# Reading the interface of a minibinder against glutamyl-tRNA amidotransferase

The surface this binder covers on glutamyl-tRNA amidotransferase is almost entirely helical. Small and hydrophobic side chains offer places to pack, while acidic and basic residues around them offer partners for salt bridges. The binder is a helical miniprotein of 94 residues.

Target sequence: MSLTEQLNAAMKEAMKARDSLRLGTIRMIRSAIQNREIEEKGALDDQAVIGVLSTLAKQRRDSIDAFRDSGRTDLAEKEERELEVIQEFLPQQLDEAQIEAIIEEAVAQTGAESPRDMGKVMKIVVPRTTGRADGRLVSEKVKQRLSR

Starting binder sequence: GEEEEEEEEEEDRRQYKRQKSARAFFVAYSALKRSGDPDALEILEEQLKSMDLEALKMLLKLMESHLKKVPESEKEFLEKVIELIRAEIARQSQ

Predicted complex (target, then binder):
Amino acid sequence: MSLTEQLNAAMKEAMKARDSLRLGTIRMIRSAIQNREIEEKGALDDQAVIGVLSTLAKQRRDSIDAFRDSGRTDLAEKEERELEVIQEFLPQQLDEAQIEAIIEEAVAQTGAESPRDMGKVMKIVVPRTTGRADGRLVSEKVKQRLSR
Amino acid sequence: GEEEEEEEEEEDRRQYKRQKSARAFFVAYSALKRSGDPDALEILEEQLKSMDLEALKMLLKLMESHLKKVPESEKEFLEKVIELIRAEIARQSQ
Repeated sequence: MSLTEQLNAAMKEAMKARDSLRLGTIRMIRSAIQNREIEEKGALDDQAVIGVLSTLAKQRRDSIDAFRDSGRTDLAEKEERELEVIQEFLPQQLDEAQIEAIIEEAVAQTGAESPRDMGKVMKIVVPRTTGRADGRLVSEKVKQRLSR
Repeated sequence: GEEEEEEEEEEDRRQYKRQKSARAFFVAYSALKRSGDPDALEILEEQLKSMDLEALKMLLKLMESHLKKVPESEKEFLEKVIELIRAEIARQSQ
């Protein structure tokens, strides 16, 4: 079952359950996909849908941080519940050891020796971690690895 | 029918864009407040110009609600930001 089919089914179940936060979040995901389909002039495959979900998740993480930094835990908690819904449709997340292993493989493949080589390493790491890890955490780990 | 479904989907897409831009503004506001950047108000003003009128109204409600909860030390900066939002709403309503 494609991610689009999974989202459609989940939307119908949220309507039956009268789960308004879940329904609103799934409708927002579908809107983001539809906007991307217009930009790309065609239906998205699952990998492209994962890219959209990853962007939405990042936006939620950024807003959670901003709301908490501003003392608005009420708004941060709403964003966290939306993030949980988005994450249901993302593949299983990589743990720290798995991320580090991917980075080590990329460093070995590129011969990277310094932060100057970060672009080379990221070209290999990004496709392997998109949708499975926080891009900010991945970038920080690559930078740390190349600075030691 | 199909016409109602298409109108609902189009409204959902508009609401998504409005929410996205309001969230992005709050993130920028929070970062600039924390950093103390002397150009913060100019940067935020430019960002407001890229937002549509309904997103600005949504943002105004968010920031006014926030004003009731910020520490006294942050109120002056937030009041200036609110003034910028109101000015842009007025400009776009001409």

All structures here are models, and every effect on binding comes from a computed assessment of the interface rather than from an experiment.

The binder's long first helix makes most of the contacts. Its E9, D12, R13 and Y16 face the target stretch from R27 to N35. Further along, binder R23 reaches target E79 and E82, and binder F26, V27, S30, K33 and R34 lie along target D62 to S70. From the third helix, binder H66 and K69 meet the region around the target's loop residue R72. Each variant is built on the running best, initially the starting design, and compared with it.

## Variant 1: S30V

Binder S30, in the first helix, rests against target A66. With valine there, the design is predicted to bind better and becomes the running best.

V30 keeps A66 and also reaches target D69. Elsewhere, binder R23 gains packing against target S63, and binder K33 loses its hydrogen bond to target S70. The larger, nonpolar side chain probably covers the small alanine more fully than serine does.

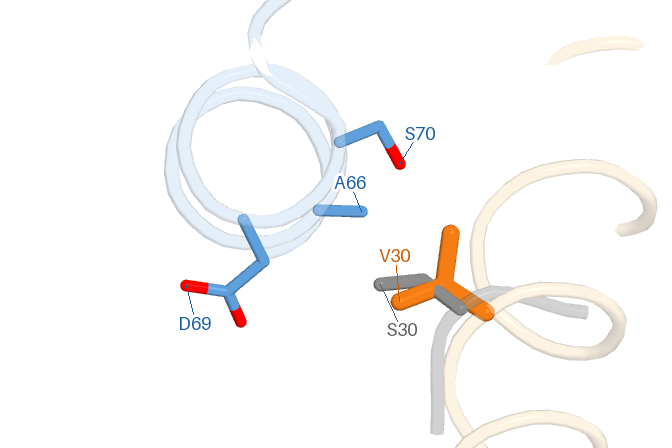
S30V beside target A66, D69 and S70, with the old side chain in gray, the new one in orange and target residues in blue. Only one of the repeated predictions is pictured each time, with dashes for its possible hydrogen bonds; the text follows the consensus of the predictions, so the two can differ.

## Variant 2: K17L/V70A

Binder K17, in the first helix, only grazes target N35, and binder V70 sits in a loop with no lasting target contact. The pair is predicted to improve binding, and both swaps are carried forward.

L17 and A70 engage the target no more than their predecessors. Binder R13, however, moves its hydrogen bond from target Q34 to N35 and stops packing against S31. That rearrangement may help, but neither swap can be credited alone.

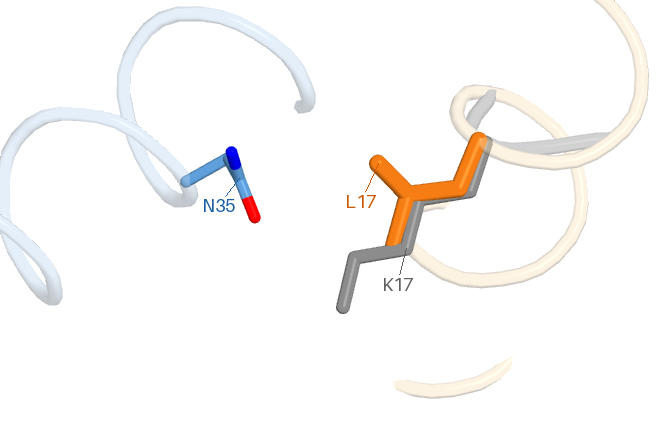
K17L with target N35.

## Variant 3: R18Y/L48A/S65E

Binder R18 and L48, in the first and second helices, have no stable target partner, while S65 in the third brushes target R72. This variant is predicted to bind worse and is set aside.

E65 remains marginal to R72. Binder R13 regains target S31, while binder R23 loses packing against target R60. These shifts offer no clear explanation, although shortening L48 could loosen the binder's own core.

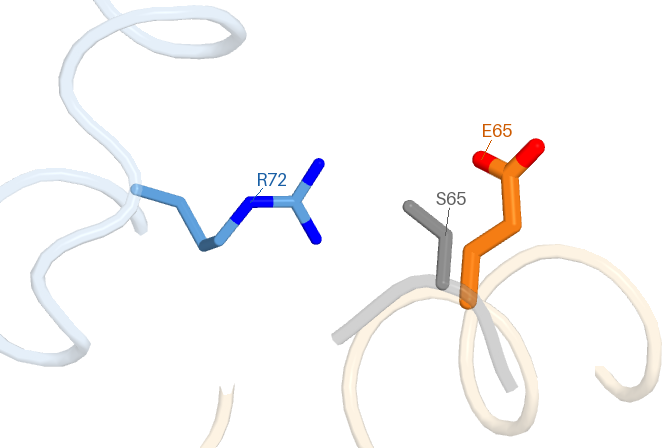
S65E with target R72.

## Variant 4: K20Q/S65E/K69I

In the first helix, binder K20 skims target Q59. In the third, S65 skims target R72, while K69 lies against that similarly charged arginine and forms a salt bridge with target D74. Together the swaps are predicted to impair binding, so the running best stands.

I69 still packs against R72 but cannot pair with D74, and binder R23 again loses its packing with target R60. With three swaps at once, the cost cannot be assigned to any one.

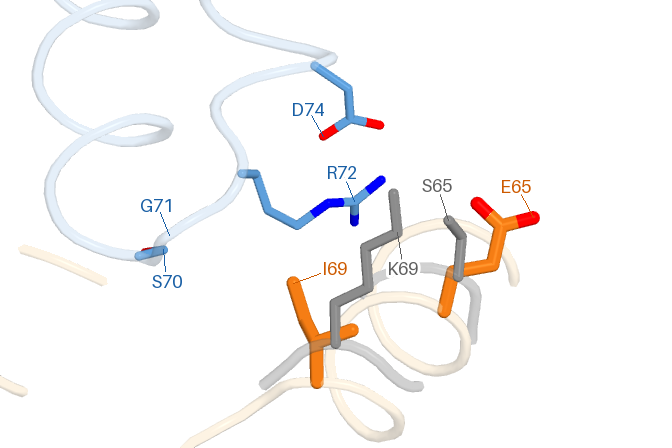
K69I and S65E near target S70, G71, R72 and D74.

## Variant 5: S65E

Here binder S65, at the fringe of target R72, changes alone. Predicted binding is about the same, and the swap is not kept.

Glutamate could in principle pair with arginine, but E65 makes only glancing contact. The losses in variants 3 and 4 therefore probably involve their other swaps, alone or in combination with this one.

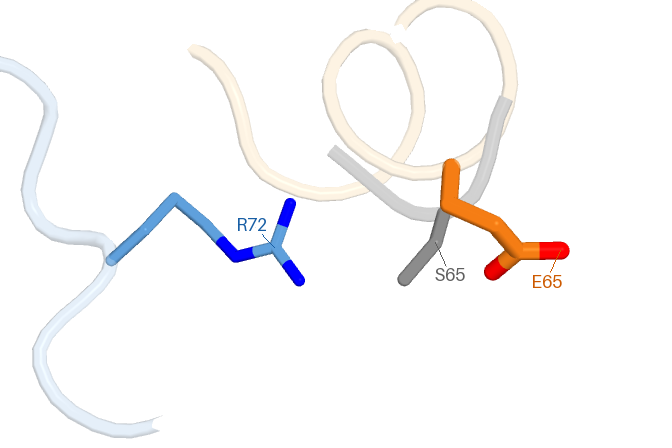
S65E next to target R72.

## Variant 6: Q19E/A22V/L53V

Binder Q19, in the first helix, lightly touches target M28. Neither nearby A22 nor L53 in the third helix has a steady target contact. The combination is predicted to bind better, and all three swaps join the running best.

None of the new residues holds a contact with the target, so the contacts do not explain the gain. An effect on the binder's internal packing or overall charge is possible.

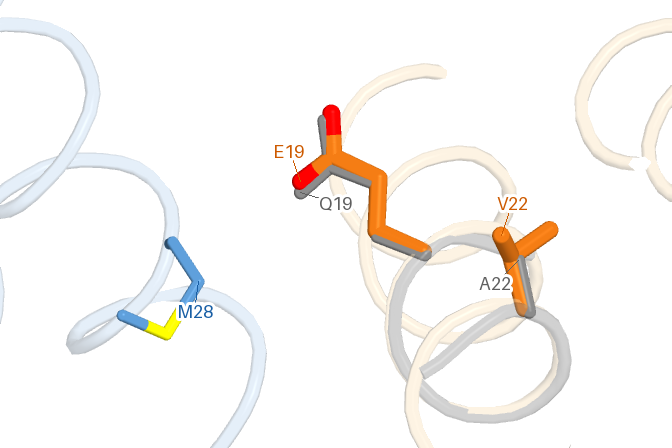
Q19E and A22V with target M28.

## Variant 7: R34K

Binder R34, late in the first helix, forms a salt bridge with target D69. Lysine leaves predicted binding essentially unchanged, and the running best retains arginine.

K34 makes the same bridge, which suggests that either long, positively charged side chain can serve here.

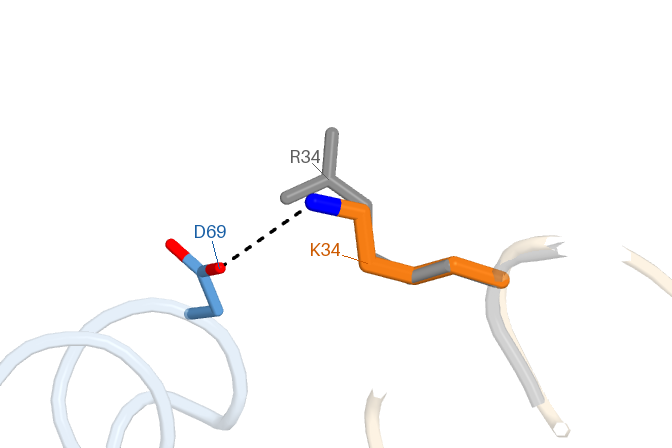
R34K with target D69.

## Variant 8: R34K/K69V

Binder R34 pairs with target D69, and binder K69 pairs with target D74 while leaning on R72. The variant is predicted to bind about as well as the running best and is not adopted.

K34 preserves its bridge, whereas V69 loses D74 and scarcely reaches R72. Binder S65 gains a hydrogen bond to R72. The lost bridge may be offset by this bond and by removing a positive charge from beside the arginine.

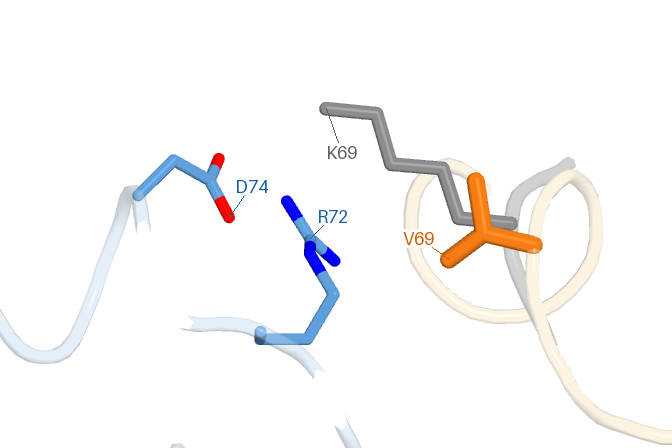
K69V with target R72 and D74.

## Variant 9: R23N

Binder R23, midway along the first helix, packs against target R60 and S63. Despite the like charge of R60, it forms salt bridges with target E79 and E82. With asparagine, the design is predicted to bind far worse, so R23 stays.

N23 makes only faint contact with target R60, S63, F67 and E79. This isolated swap suggests that the site needs arginine's reach and charge, neither of which a short, neutral amide supplies.

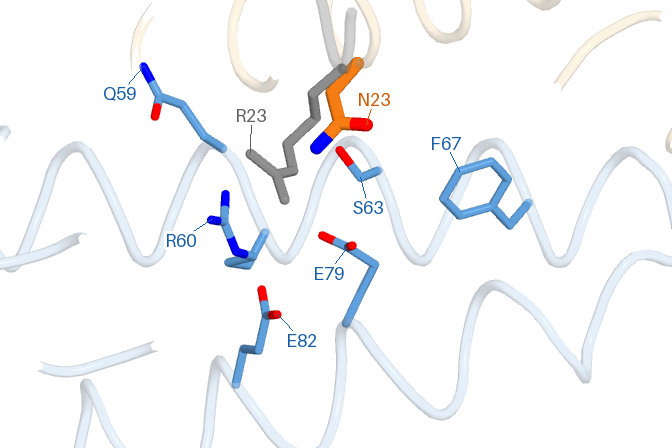
R23N among target Q59, R60, S63, F67, E79 and E82.

## Variant 10: D12T/K33R

Binder D12, early in the first helix, makes a salt bridge with target R27 and a backbone hydrogen bond with target S31. Binder K33 has no steady partner in the running best. These swaps are predicted to impair binding and are dropped.

T12 hardly engages R27 or S31, and R33 finds no partner. Losing the acidic group beside R27 is the likelier cause, though that swap is not tested alone.

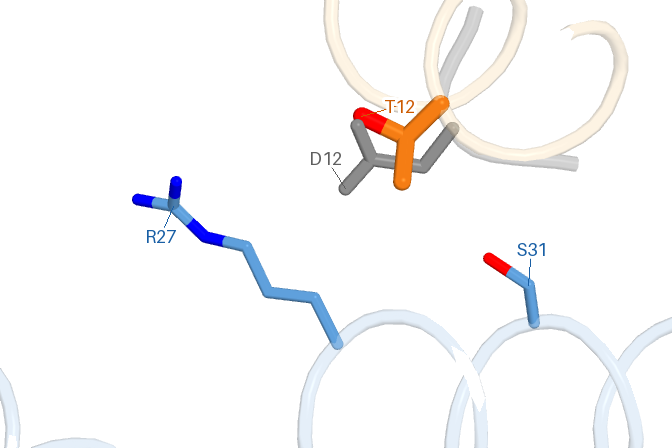
D12T with target R27 and S31.

## Variant 11: F26Y/K69Q

Binder F26, in the first helix, lays its ring against target A66, F67 and S70, while binder K69 contacts target R72 and D74. Little change in binding is predicted, and neither swap is kept.

Y26 preserves the ring's packing and adds a hydrogen bond to S70. Q69 stays against R72 without the D74 bridge, and binder S65 again bonds to R72. Tyrosine appears to be tolerated, although small gains and losses could be cancelling.

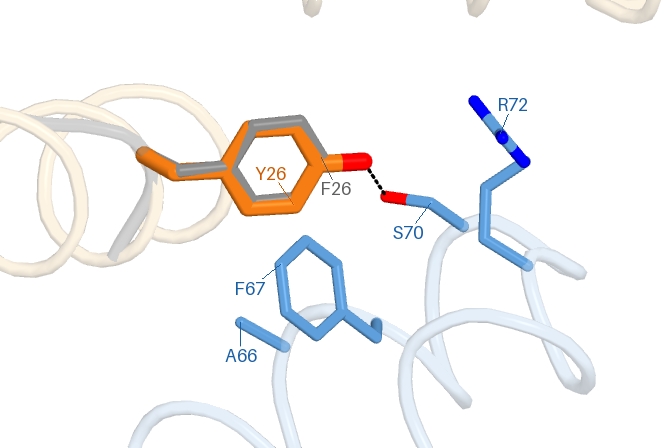
F26Y with target A66, F67, S70 and R72.

## Variant 12: R23H/F26M

Binder R23 bridges to target E79 and E82, and F26, a helical turn away, covers target A66, F67 and S70. Replacing both is predicted to impair binding severely, and the running best is unchanged.

The model gives no reliable placement for this variant, so its new contacts cannot be read. Histidine is shorter than arginine and mostly neutral, so the loss is consistent with variant 9, but removing the F26 ring may also contribute.

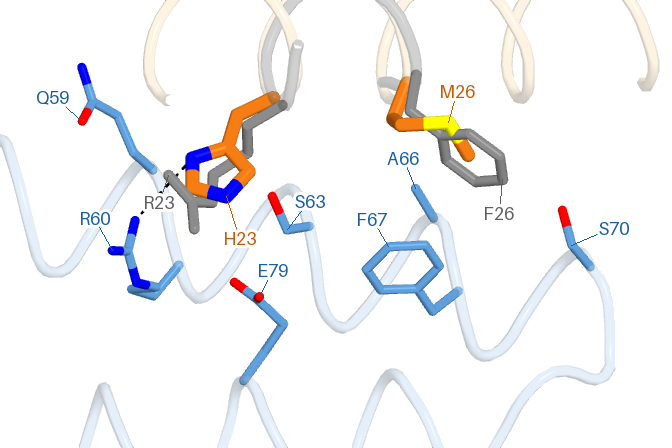
R23H and F26M with target Q59, R60, S63, A66, F67, S70 and E79.

## Variant 13: S35A/K69I

Binder S35, in the first helix, has no regular target contact, whereas K69 meets target R72 and D74. Binding is predicted to stay roughly level, and the swaps are left behind.

I69 packs against R72, binder S65 gains its hydrogen bond to R72, and binder D12 loses its backbone bond with target S31. K69I alone thus seems an unlikely explanation for variant 4. There, K20Q may have mattered, or S65E may have removed a serine that compensates for the lost bridge.

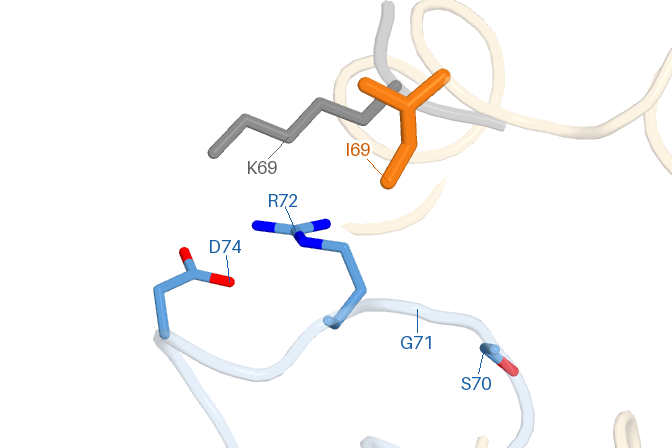
K69I near target S70, G71, R72 and D74.

## Variant 14: E9D/D12T/Y16S

All three positions lie early in the binder's first helix. In the running best, E9 only brushes target R30 and Q34, D12 pairs with target R27, and Y16 spreads over target M28, S31, A32 and N35. The variant is predicted to bind much worse and is discarded.

D9 has no stable contact, T12 trades the salt bridge for packing and a hydrogen bond with R27, and S16 just grazes M28 and S31. The drop exceeds that of variant 10, which also carries D12T, so losing the broad tyrosine ring plausibly adds to the cost.

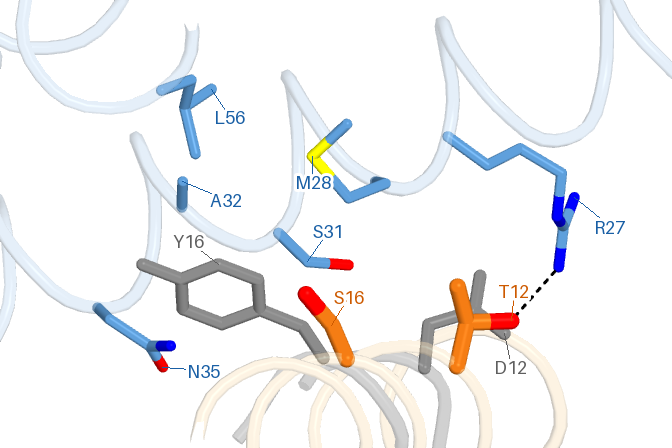
Y16S and D12T with target R27, M28, S31, A32, N35 and L56.

## Variant 15: F26L/K33I/K69A

Binder F26 sits on target A66, F67 and S70, K33 lacks a steady contact, and K69 reaches target R72 and D74. These swaps are predicted to impair binding greatly, and none is retained.

L26 keeps only F67, while I33 and A69 hold no target contact. The surrounding interface shifts too. Binder R23, V27 and V30 gain packing against target E79, F67 and S70, respectively, but binder V27, R34 and H66 lose their contacts with target D62, D69 and S70. Since other replacements of K69 can be tolerated, the missing aromatic ring is the leading suspect, though it is not isolated.

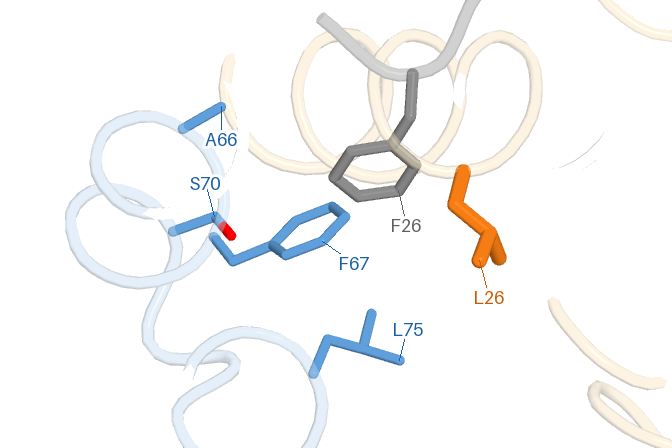
F26L with target A66, F67, S70 and L75.

## Variant 16: L62Y

Binder L62, in the third helix, lies just within reach of target R72 and L75. The tyrosine variant is predicted to bind worse, so leucine remains.

Y62 keeps only a faint contact with R72. So small a change explains little, but the bulkier, more polar ring may fit poorly at this edge of the interface.

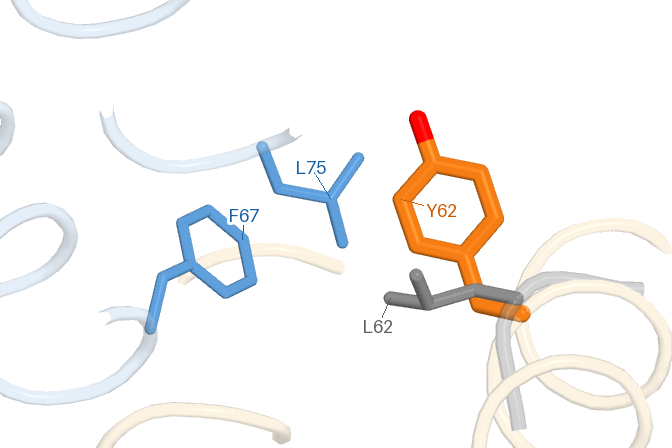
L62Y with target F67 and L75.

## Variant 17: E9Y

Binder E9, near the start of the first helix, makes passing contact with target R30 and Q34. The swap is predicted to leave binding much as it was and is not carried forward.

Y9 touches the same residues just as lightly, and a hydrogen bond appears between binder S65 and target R72. Position 9 seems too peripheral for a large ring to add useful packing.

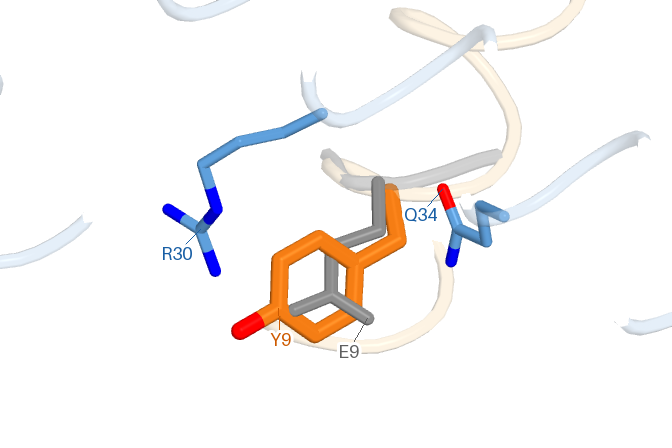
E9Y with target R30 and Q34.

## The final design and what the target wants

The best design overall is variant 6, which carries K17L/Q19E/A22V/S30V/L53V/V70A. It is predicted to bind far better than the start, and its interface is modelled with confidence.

Final binder sequence: GEEEEEEEEEEDRRQYLREKSVRAFFVAYVALKRSGDPDALEILEEQLKSMDVEALKMLLKLMESHLKKAPESEKEFLEKVIELIRAEIARQSQ

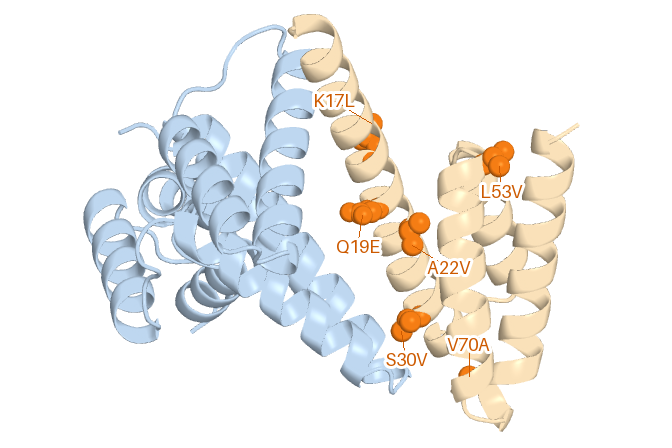
The whole final complex, with the target in pale blue, the binder in pale orange and side chains that differ from the start as orange spheres.

The predictions favor a long helix that combines charged anchors with aromatic packing. The clearest requirement is arginine at binder position 23, reaching target E79 and E82. Evidence from combined swaps also favors an aromatic ring at 26 over target A66, F67 and S70, tyrosine at 16 over target M28, S31, A32 and N35, and aspartate at 12 opposite target R27. At position 30, valine is favored over serine against target A66, the only gain traced to a single swap.

There is more freedom at the edges. Binder position 34 accepts arginine or lysine opposite target D69, position 9 accepts tyrosine, and position 69 can give up its salt bridge in several variants that retain S65. The predictions argue against shortening or neutralizing the side chains at 12 and 23, removing the rings at 16 and 26, and placing tyrosine at 62.